Swapping side chains on a minibinder for a peptidoglycan binding-like domain

The target is a peptidoglycan binding-like domain-containing protein, possibly just one domain of it, from unclassified Candidatus Omnitrophota. The site spans helices and loops that mix charged and hydrophobic side chains.

Target sequence: MSRIGQEASLDSQIGEVKQRLSVKQIQTALKNAGYFQGEVDGKMGKQTRQAIRDFQKANNLQVDGRVGKNTSKALLAYLENKVK

The starting binder has 84 residues and meets the site with two helices: SKIDEIEDILDEYEDKMQIVNKILERLQPIARFYRRSGDLENARIALSNLQFYQRIDQILPNESGFYYQLLHEEMRREEERQQQ

Predicted structure:
Amino acid sequence: MSRIGQEASLDSQIGEVKQRLSVKQIQTALKNAGYFQGEVDGKMGKQTRQAIRDFQKANNLQVDGRVGKNTSKALLAYLENKVK
Amino acid sequence: SKIDEIEDILDEYEDKMQIVNKILERLQPIARFYRRSGDLENARIALSNLQFYQRIDQILPNESGFYYQLLHEEMRREEERQQQ
């Protein structure tokens, strides 16, 4: 493998790391969407998990209380703070 | 209660997943720094650490998935009891 090919492979492997939404981001999105009334404290807890299930049901997602790829994508719409 | 016990287990998994996510968030720019600096030996070491935590990041949600299934079943049973 050439030096250029080795460097391109290393860049690809380093760049493939994906980050999950933090619990605070999840709670903020759920609060902005109207499904979470608790404190944004960064602790998942049962209130947050129930809000996730409610959000998933309303958005025709799999209702499992887990923030996977599809739920994260839907939640991103509510992390943008648009005040008019 | 049995629901509360399962919720506590899920909270522990979420805490661990959050820690791993923070580690990944810090390791990725370190690997990039060494790569851009031309220090390929240290870049590969940092990548190896990154990949180790990426594996843990795949394992934890798979394990917690079992407890999400238990939670769903126990909540269903409790709902049925309250309707009798």

All structures and binding effects here are computed, so they would need confirming by experiment. Each trial swaps binder residues in the template, meaning the best design so far.

Trial 1. With glutamate 7 to proline and asparagine 21 to leucine, one would expect far weaker binding than the template's. In the first helix, binder Glu7 lies against target Lys46 and holds Arg49 by a salt bridge and a backbone hydrogen bond, while Asn21 only grazes target Gln19 and Arg20. The variant cannot be placed reliably, so its contacts are unknown.

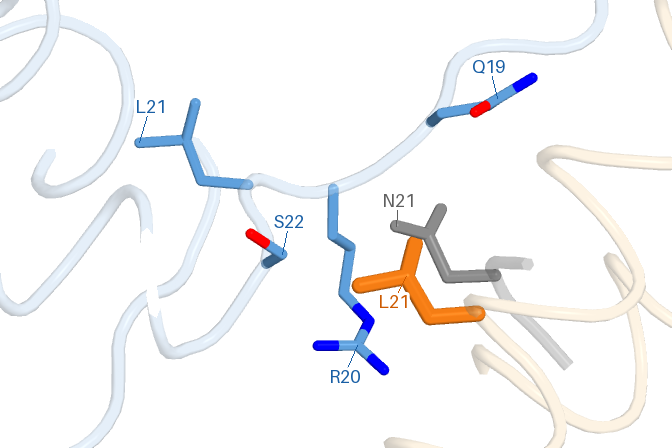
Asparagine 21 to leucine near target Gln19 and Arg20, with the old side chain gray, the new one orange and target residues blue. Dashes in these pictures mark polar contacts in a single prediction; the discussion ignores those that don't recur across predictions.

Trial 2. If aspartate 57 to serine plus tyrosine 68 to proline is tested, it is predicted to come out far behind the template. In the second helix, Asp57 pairs with target Arg20, and Tyr68 rests on target Arg49, Gly65 and Arg66. Again no dependable binding geometry emerges. The lost charge, the lost ring or a proline-distorted helix could each be responsible.

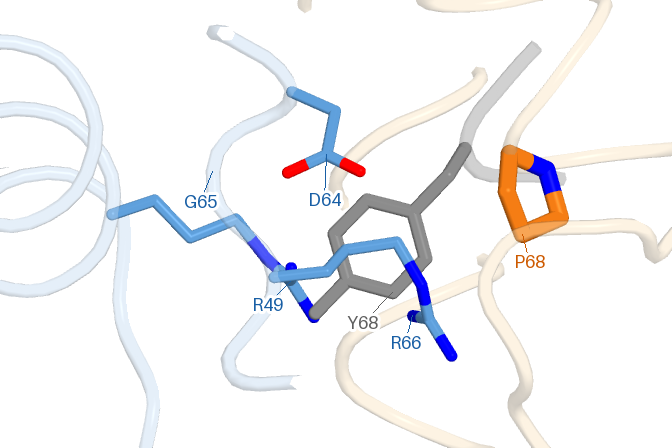
Tyrosine 68 to proline beside target Arg49, Gly65 and Arg66.

Trial 3. Binding-wise, glutamate 7 to proline alone is predicted to be severely impaired. Pro7 keeps no lasting contact with the target, and binder Asp4 and Leu10 also let go of target Lys46 and Arg49, despite gains farther along the helix. Proline removes both the acid and a backbone NH, which plausibly unsettles this basic patch and could suffice to explain trial 1.

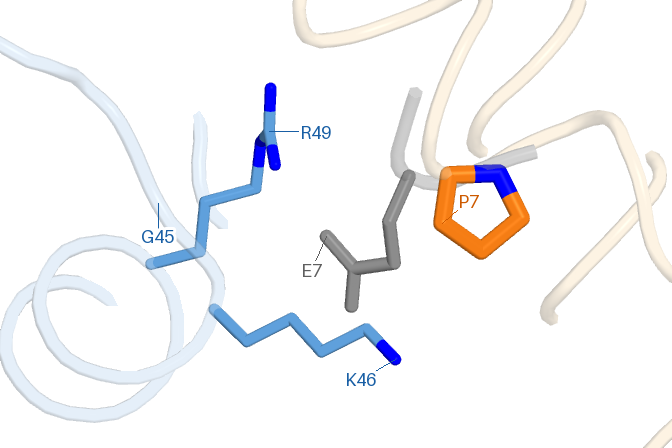
Glutamate 7 to proline beside target Lys46 and Arg49.

Trial 4. The status of glycine 65 to methionine with histidine 72 to threonine: predicted affinity improves over the template. Binder Gly65 hardly reaches target Arg66, whereas Met65 packs against it. Thr72 brushes target Val63 and Asp64, where histidine had no stable contact, and binder Pro61 loses its backbone hydrogen bond to Arg66. Methionine may help by covering the arginine's aliphatic stem and favoring helix, though neither swap is tested alone. Both enter the template.

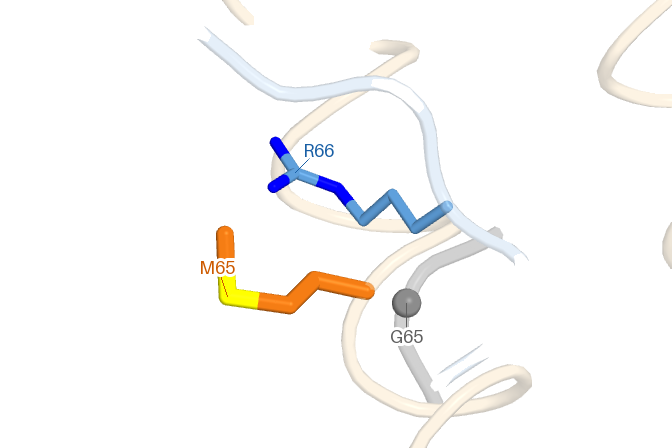
Glycine 65 to methionine beside target Arg66.

Trial 5. Against the template, glutamine 18 to tyrosine with methionine 75 to tyrosine likely loses on predicted binding. Gln18 touches target Val23 and hydrogen-bonds to the Gly42 backbone, but Tyr18 merely leans on Gly42. Tyr75 keeps methionine's packing on target Arg53 and adds a hydrogen bond, so the cost may lie at position 18.

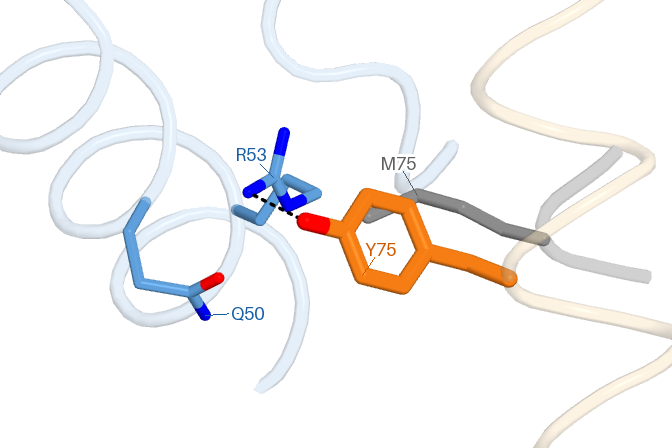
Methionine 75 to tyrosine near target Gln50 and Arg53.

Trial 6. One would expect the aspartate 11 to serine variant to bind more weakly than the template. Binder Asp11 forms a salt bridge with target Arg49, while Ser11 hydrogen-bonds to that arginine and to the target's Met44 backbone. Neutral hydrogen bonds apparently do not replace the charge pair.

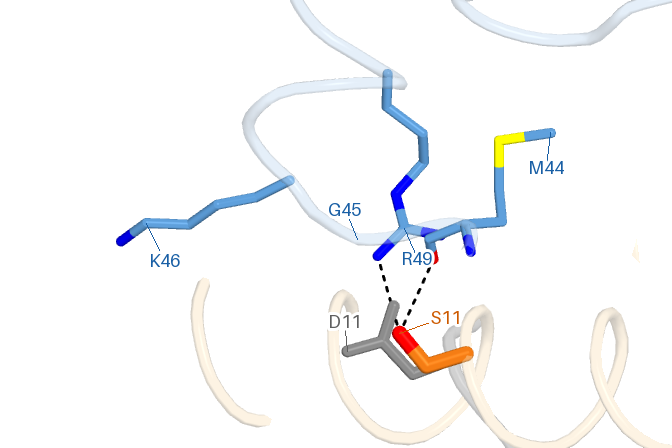
Aspartate 11 to serine near target Met44 and Arg49.

Trial 7. Tested together, glutamate 7 to tyrosine and arginine 32 to phenylalanine are predicted to fall behind the template. Phe32 sits on target Ile14 as arginine did. Tyr7 lies against target Lys46 and Arg49 without the salt bridge or backbone hydrogen bond, and binder Leu10 and Tyr68 slip off Arg49. Weaker engagement of that arginine is the likeliest cause.

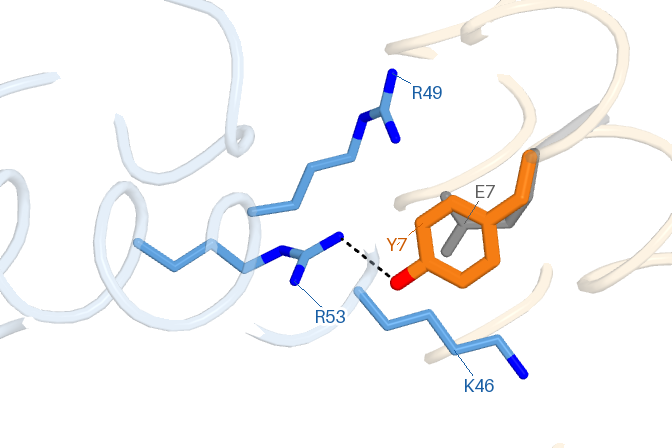
Glutamate 7 to tyrosine near target Lys46, Arg49 and Arg53.

Trial 8. For glutamine 18 to tyrosine with tyrosine 68 to phenylalanine, modelled binding is greatly impaired. Tyr18 trades target Val23 and Gly42 for Ser22. Phe68 stays on target Arg49 and Arg66 but leaves Gly65, and binder Glu7 loses its backbone hydrogen bond to Arg49. The drop exceeds that of trial 5, which also has Tyr18, hinting that the hydroxyl of Tyr68 matters.

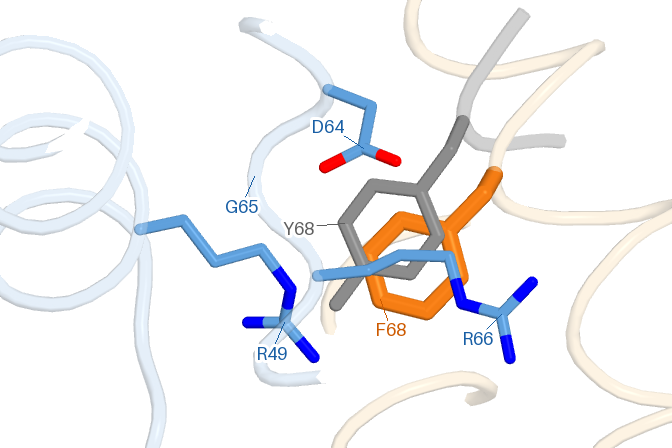
Tyrosine 68 to phenylalanine beside target Arg49, Gly65 and Arg66.

Trial 9. Glutamine 18 to glutamate has the status of improved computed affinity over the template. Glu18 gives up the hydrogen bond to the target's Gly42 backbone for one to the Val23 backbone, and packs on Ser22 and Val23. Binder Met17 and Asn21 gain hydrogen bonds involving target Arg20. A slim carboxylate, a good partner for a backbone NH, seems to fit here better than glutamine or bulky tyrosine. The swap is kept.

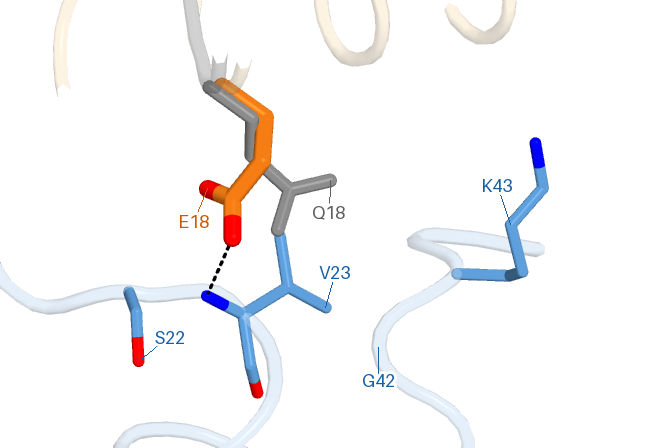
Glutamine 18 to glutamate near target Ser22, Val23 and Gly42.

Trial 10. Against the template, glutamate 25 to glutamine with proline 61 to aspartate is a predicted win on binding. Gln25 settles onto target Gln19, which glutamate only skimmed. Pro61 was just within reach of target Arg20, whereas Asp61 forms salt bridges with both Arg20 and Arg66, although binder Met17 loses hold of Arg20. An acid between two arginines is an appealing explanation, as is removing a helical proline, but the swaps share the credit. Both are carried forward.

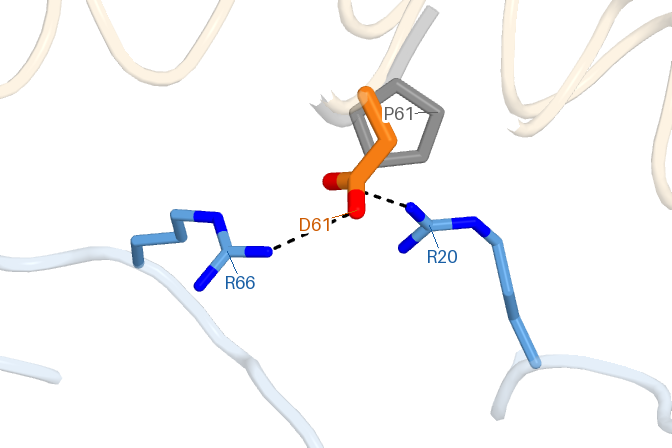
Proline 61 to aspartate with target Arg20 and Arg66.

Trial 11. With leucine 47 to lysine and leucine 71 to valine, one would expect binding about as tight as the template's. Leu47 packs against target Gln13 and Ile14, and Lys47 finds no regular partner. Position 71 stays at the fringe of target Arg53. Binder Glu7 gains a salt bridge to Arg53, which may offset the lost packing. The template stays.

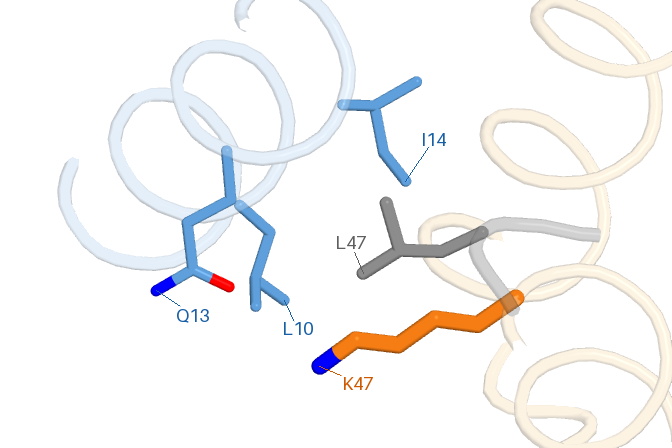
Leucine 47 to lysine near target Leu10, Gln13 and Ile14.

Trial 12. If glutamate 14 to tyrosine plus alanine 43 to leucine is tested, it is expected to finish far behind the template. Tyr14 touches target Met44 as glutamate did, and Leu43 packs on target Leu10, which alanine scarcely reached. However, binder Glu18 comes off target Val23, and Gln28 and Arg44 lose hydrogen bonds to the target's Val17 backbone and Gln6. The added bulk may disturb the fit.

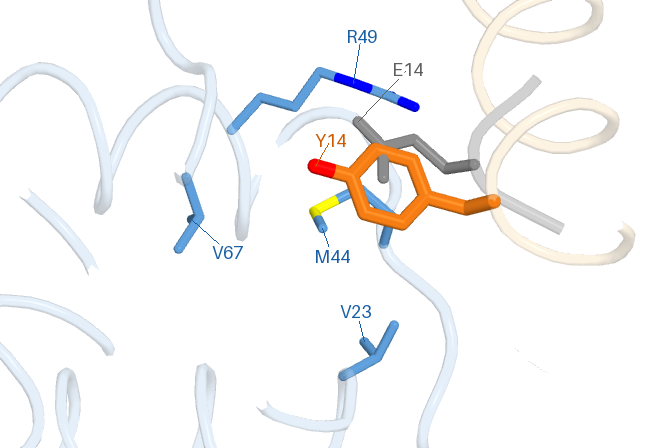
Glutamate 14 to tyrosine near target Val23, Met44 and Arg49.

Trial 13. Binding-wise, glutamate 7 to glutamine with tyrosine 68 to phenylalanine is heavily impaired in the prediction. Gln7 keeps target Lys46 but holds Arg49 with a neutral hydrogen bond in place of the salt bridge and backbone bond. Phe68 keeps target Gly65 and Arg66 but leaves Arg49. Both conservative swaps loosen the grip on the same arginine, which may explain so large a drop.

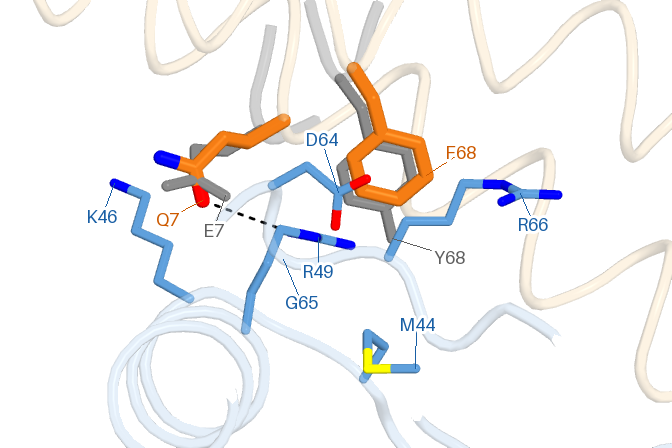
Glutamate 7 to glutamine and tyrosine 68 to phenylalanine around target Lys46, Arg49 and Arg66.

Trial 14. The status of leucine 47 to glutamine with tyrosine 68 to glutamine: predicted affinity is sharply diminished versus the template. Gln47 leaves target Ile14 and only brushes Gln13, while Gln68 holds none of the ring's contacts. The binder shifts, forming other salt bridges while its Glu7 abandons target Lys46 and Arg49. Since trial 11 tolerates losing Leu47, the missing Tyr68 is the stronger suspect.

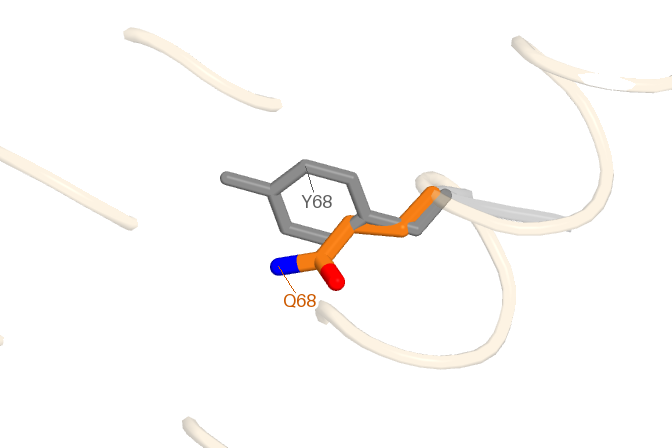
Tyrosine 68 to glutamine, with the old binder laid onto the new pose and no target residue close enough to draw.

Trial 15. Against the template, glutamine 69 to lysine likely ties on modelled binding. Neither side chain engages the target consistently, which presumably makes the charge harmless. Binder Glu18 loses its touch on target Ser22 at no evident cost. The swap is not kept.

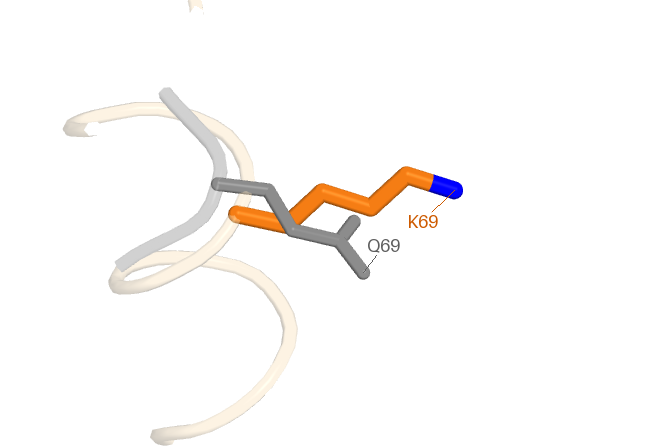
Glutamine 69 to lysine, with no target residue close enough to draw.

Trial 16. One would expect aspartate 4 to phenylalanine to bind about as tightly as the template. Asp4 pairs with target Lys46 in the starting design but by now only grazes it, and Phe4 makes no persistent contact. There seems little to lose here, and the template stands.

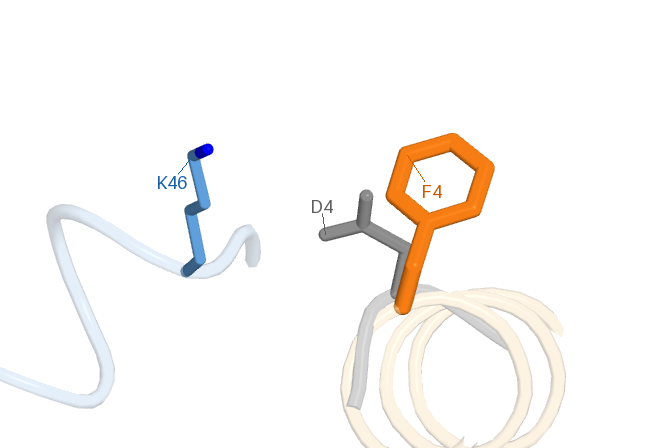
Aspartate 4 to phenylalanine near target Lys46.

Trial 17. Tested as a pair, methionine 17 to aspartate and glutamine 28 to isoleucine are predicted to land far behind the template. Met17 has no firm target contact, but Gln28 hydrogen-bonds to target Gln19 and the backbones of Ile14 and Val17. The variant has no trustworthy placement. Isoleucine's side chain cannot make those bonds, though Asp17 might also destabilize the binder's helix.

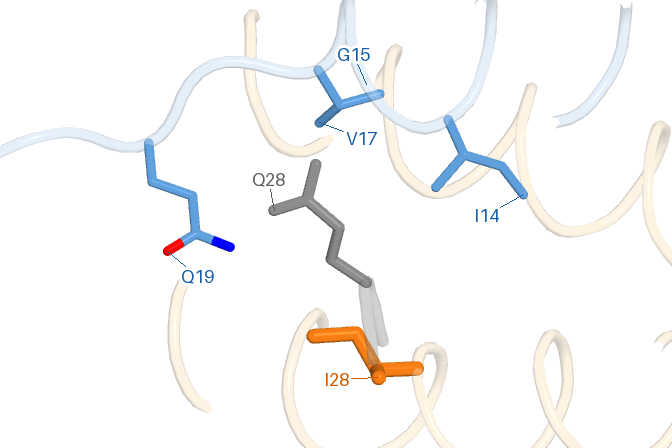
Glutamine 28 to isoleucine near target Ile14, Val17 and Gln19, with the variant laid onto the earlier design's pose.

The best design is the one from trial 10, carrying Glu18, Gln25, Asp61, Met65 and Thr72. It is predicted to bind far better than the start, with a confidently modelled interface: SKIDEIEDILDEYEDKMEIVNKILQRLQPIARFYRRSGDLENARIALSNLQFYQRIDQILDNESMFYYQLLTEEMRREEERQQQ

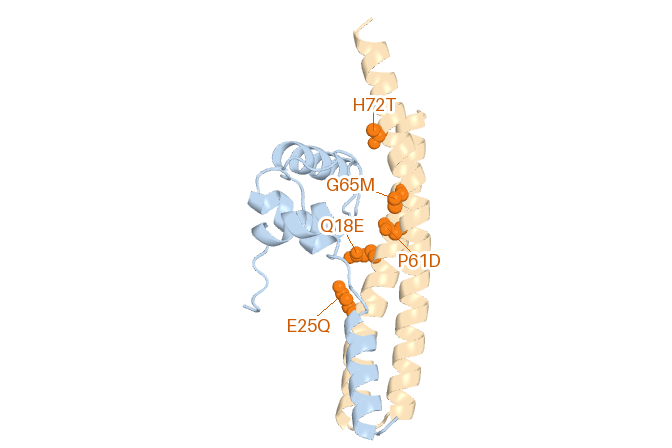
The final complex, with the target pale blue, the binder pale orange and side chains that differ from the start as orange spheres.

For this target, the predictions favor acids and packing around its arginines. Binder Glu7 and Asp11 pair with target Arg49, Asp57 and Asp61 with Arg20, and Asp61 also with Arg66. They favor tyrosine at binder position 68, across Arg49 and Arg66, with Met65 alongside, although Tyr68 is only ever swapped together with another residue.

Along the target's loop from Val17 to Val23, the predictions favor slim polar side chains: binder Glu18 and Gln28 reach the backbone, with Asn21 and Gln25 in support. Toward the target's first helix, binder Arg35 pairs with target Glu7 and Asp11, and binder Leu40, Leu50 and Ala31 cover target Leu10, Val17 and Ile14, though none of these is varied. Binder positions 4 and 69 look tolerant, as perhaps do 47 and 71.

The predictions argue against neutralizing binder positions 7 or 11 and against putting proline in the contact helices. On the evidence of paired swaps, they also disfavor replacing Tyr68 or Gln28, or adding bulk at positions 14, 18 and 43.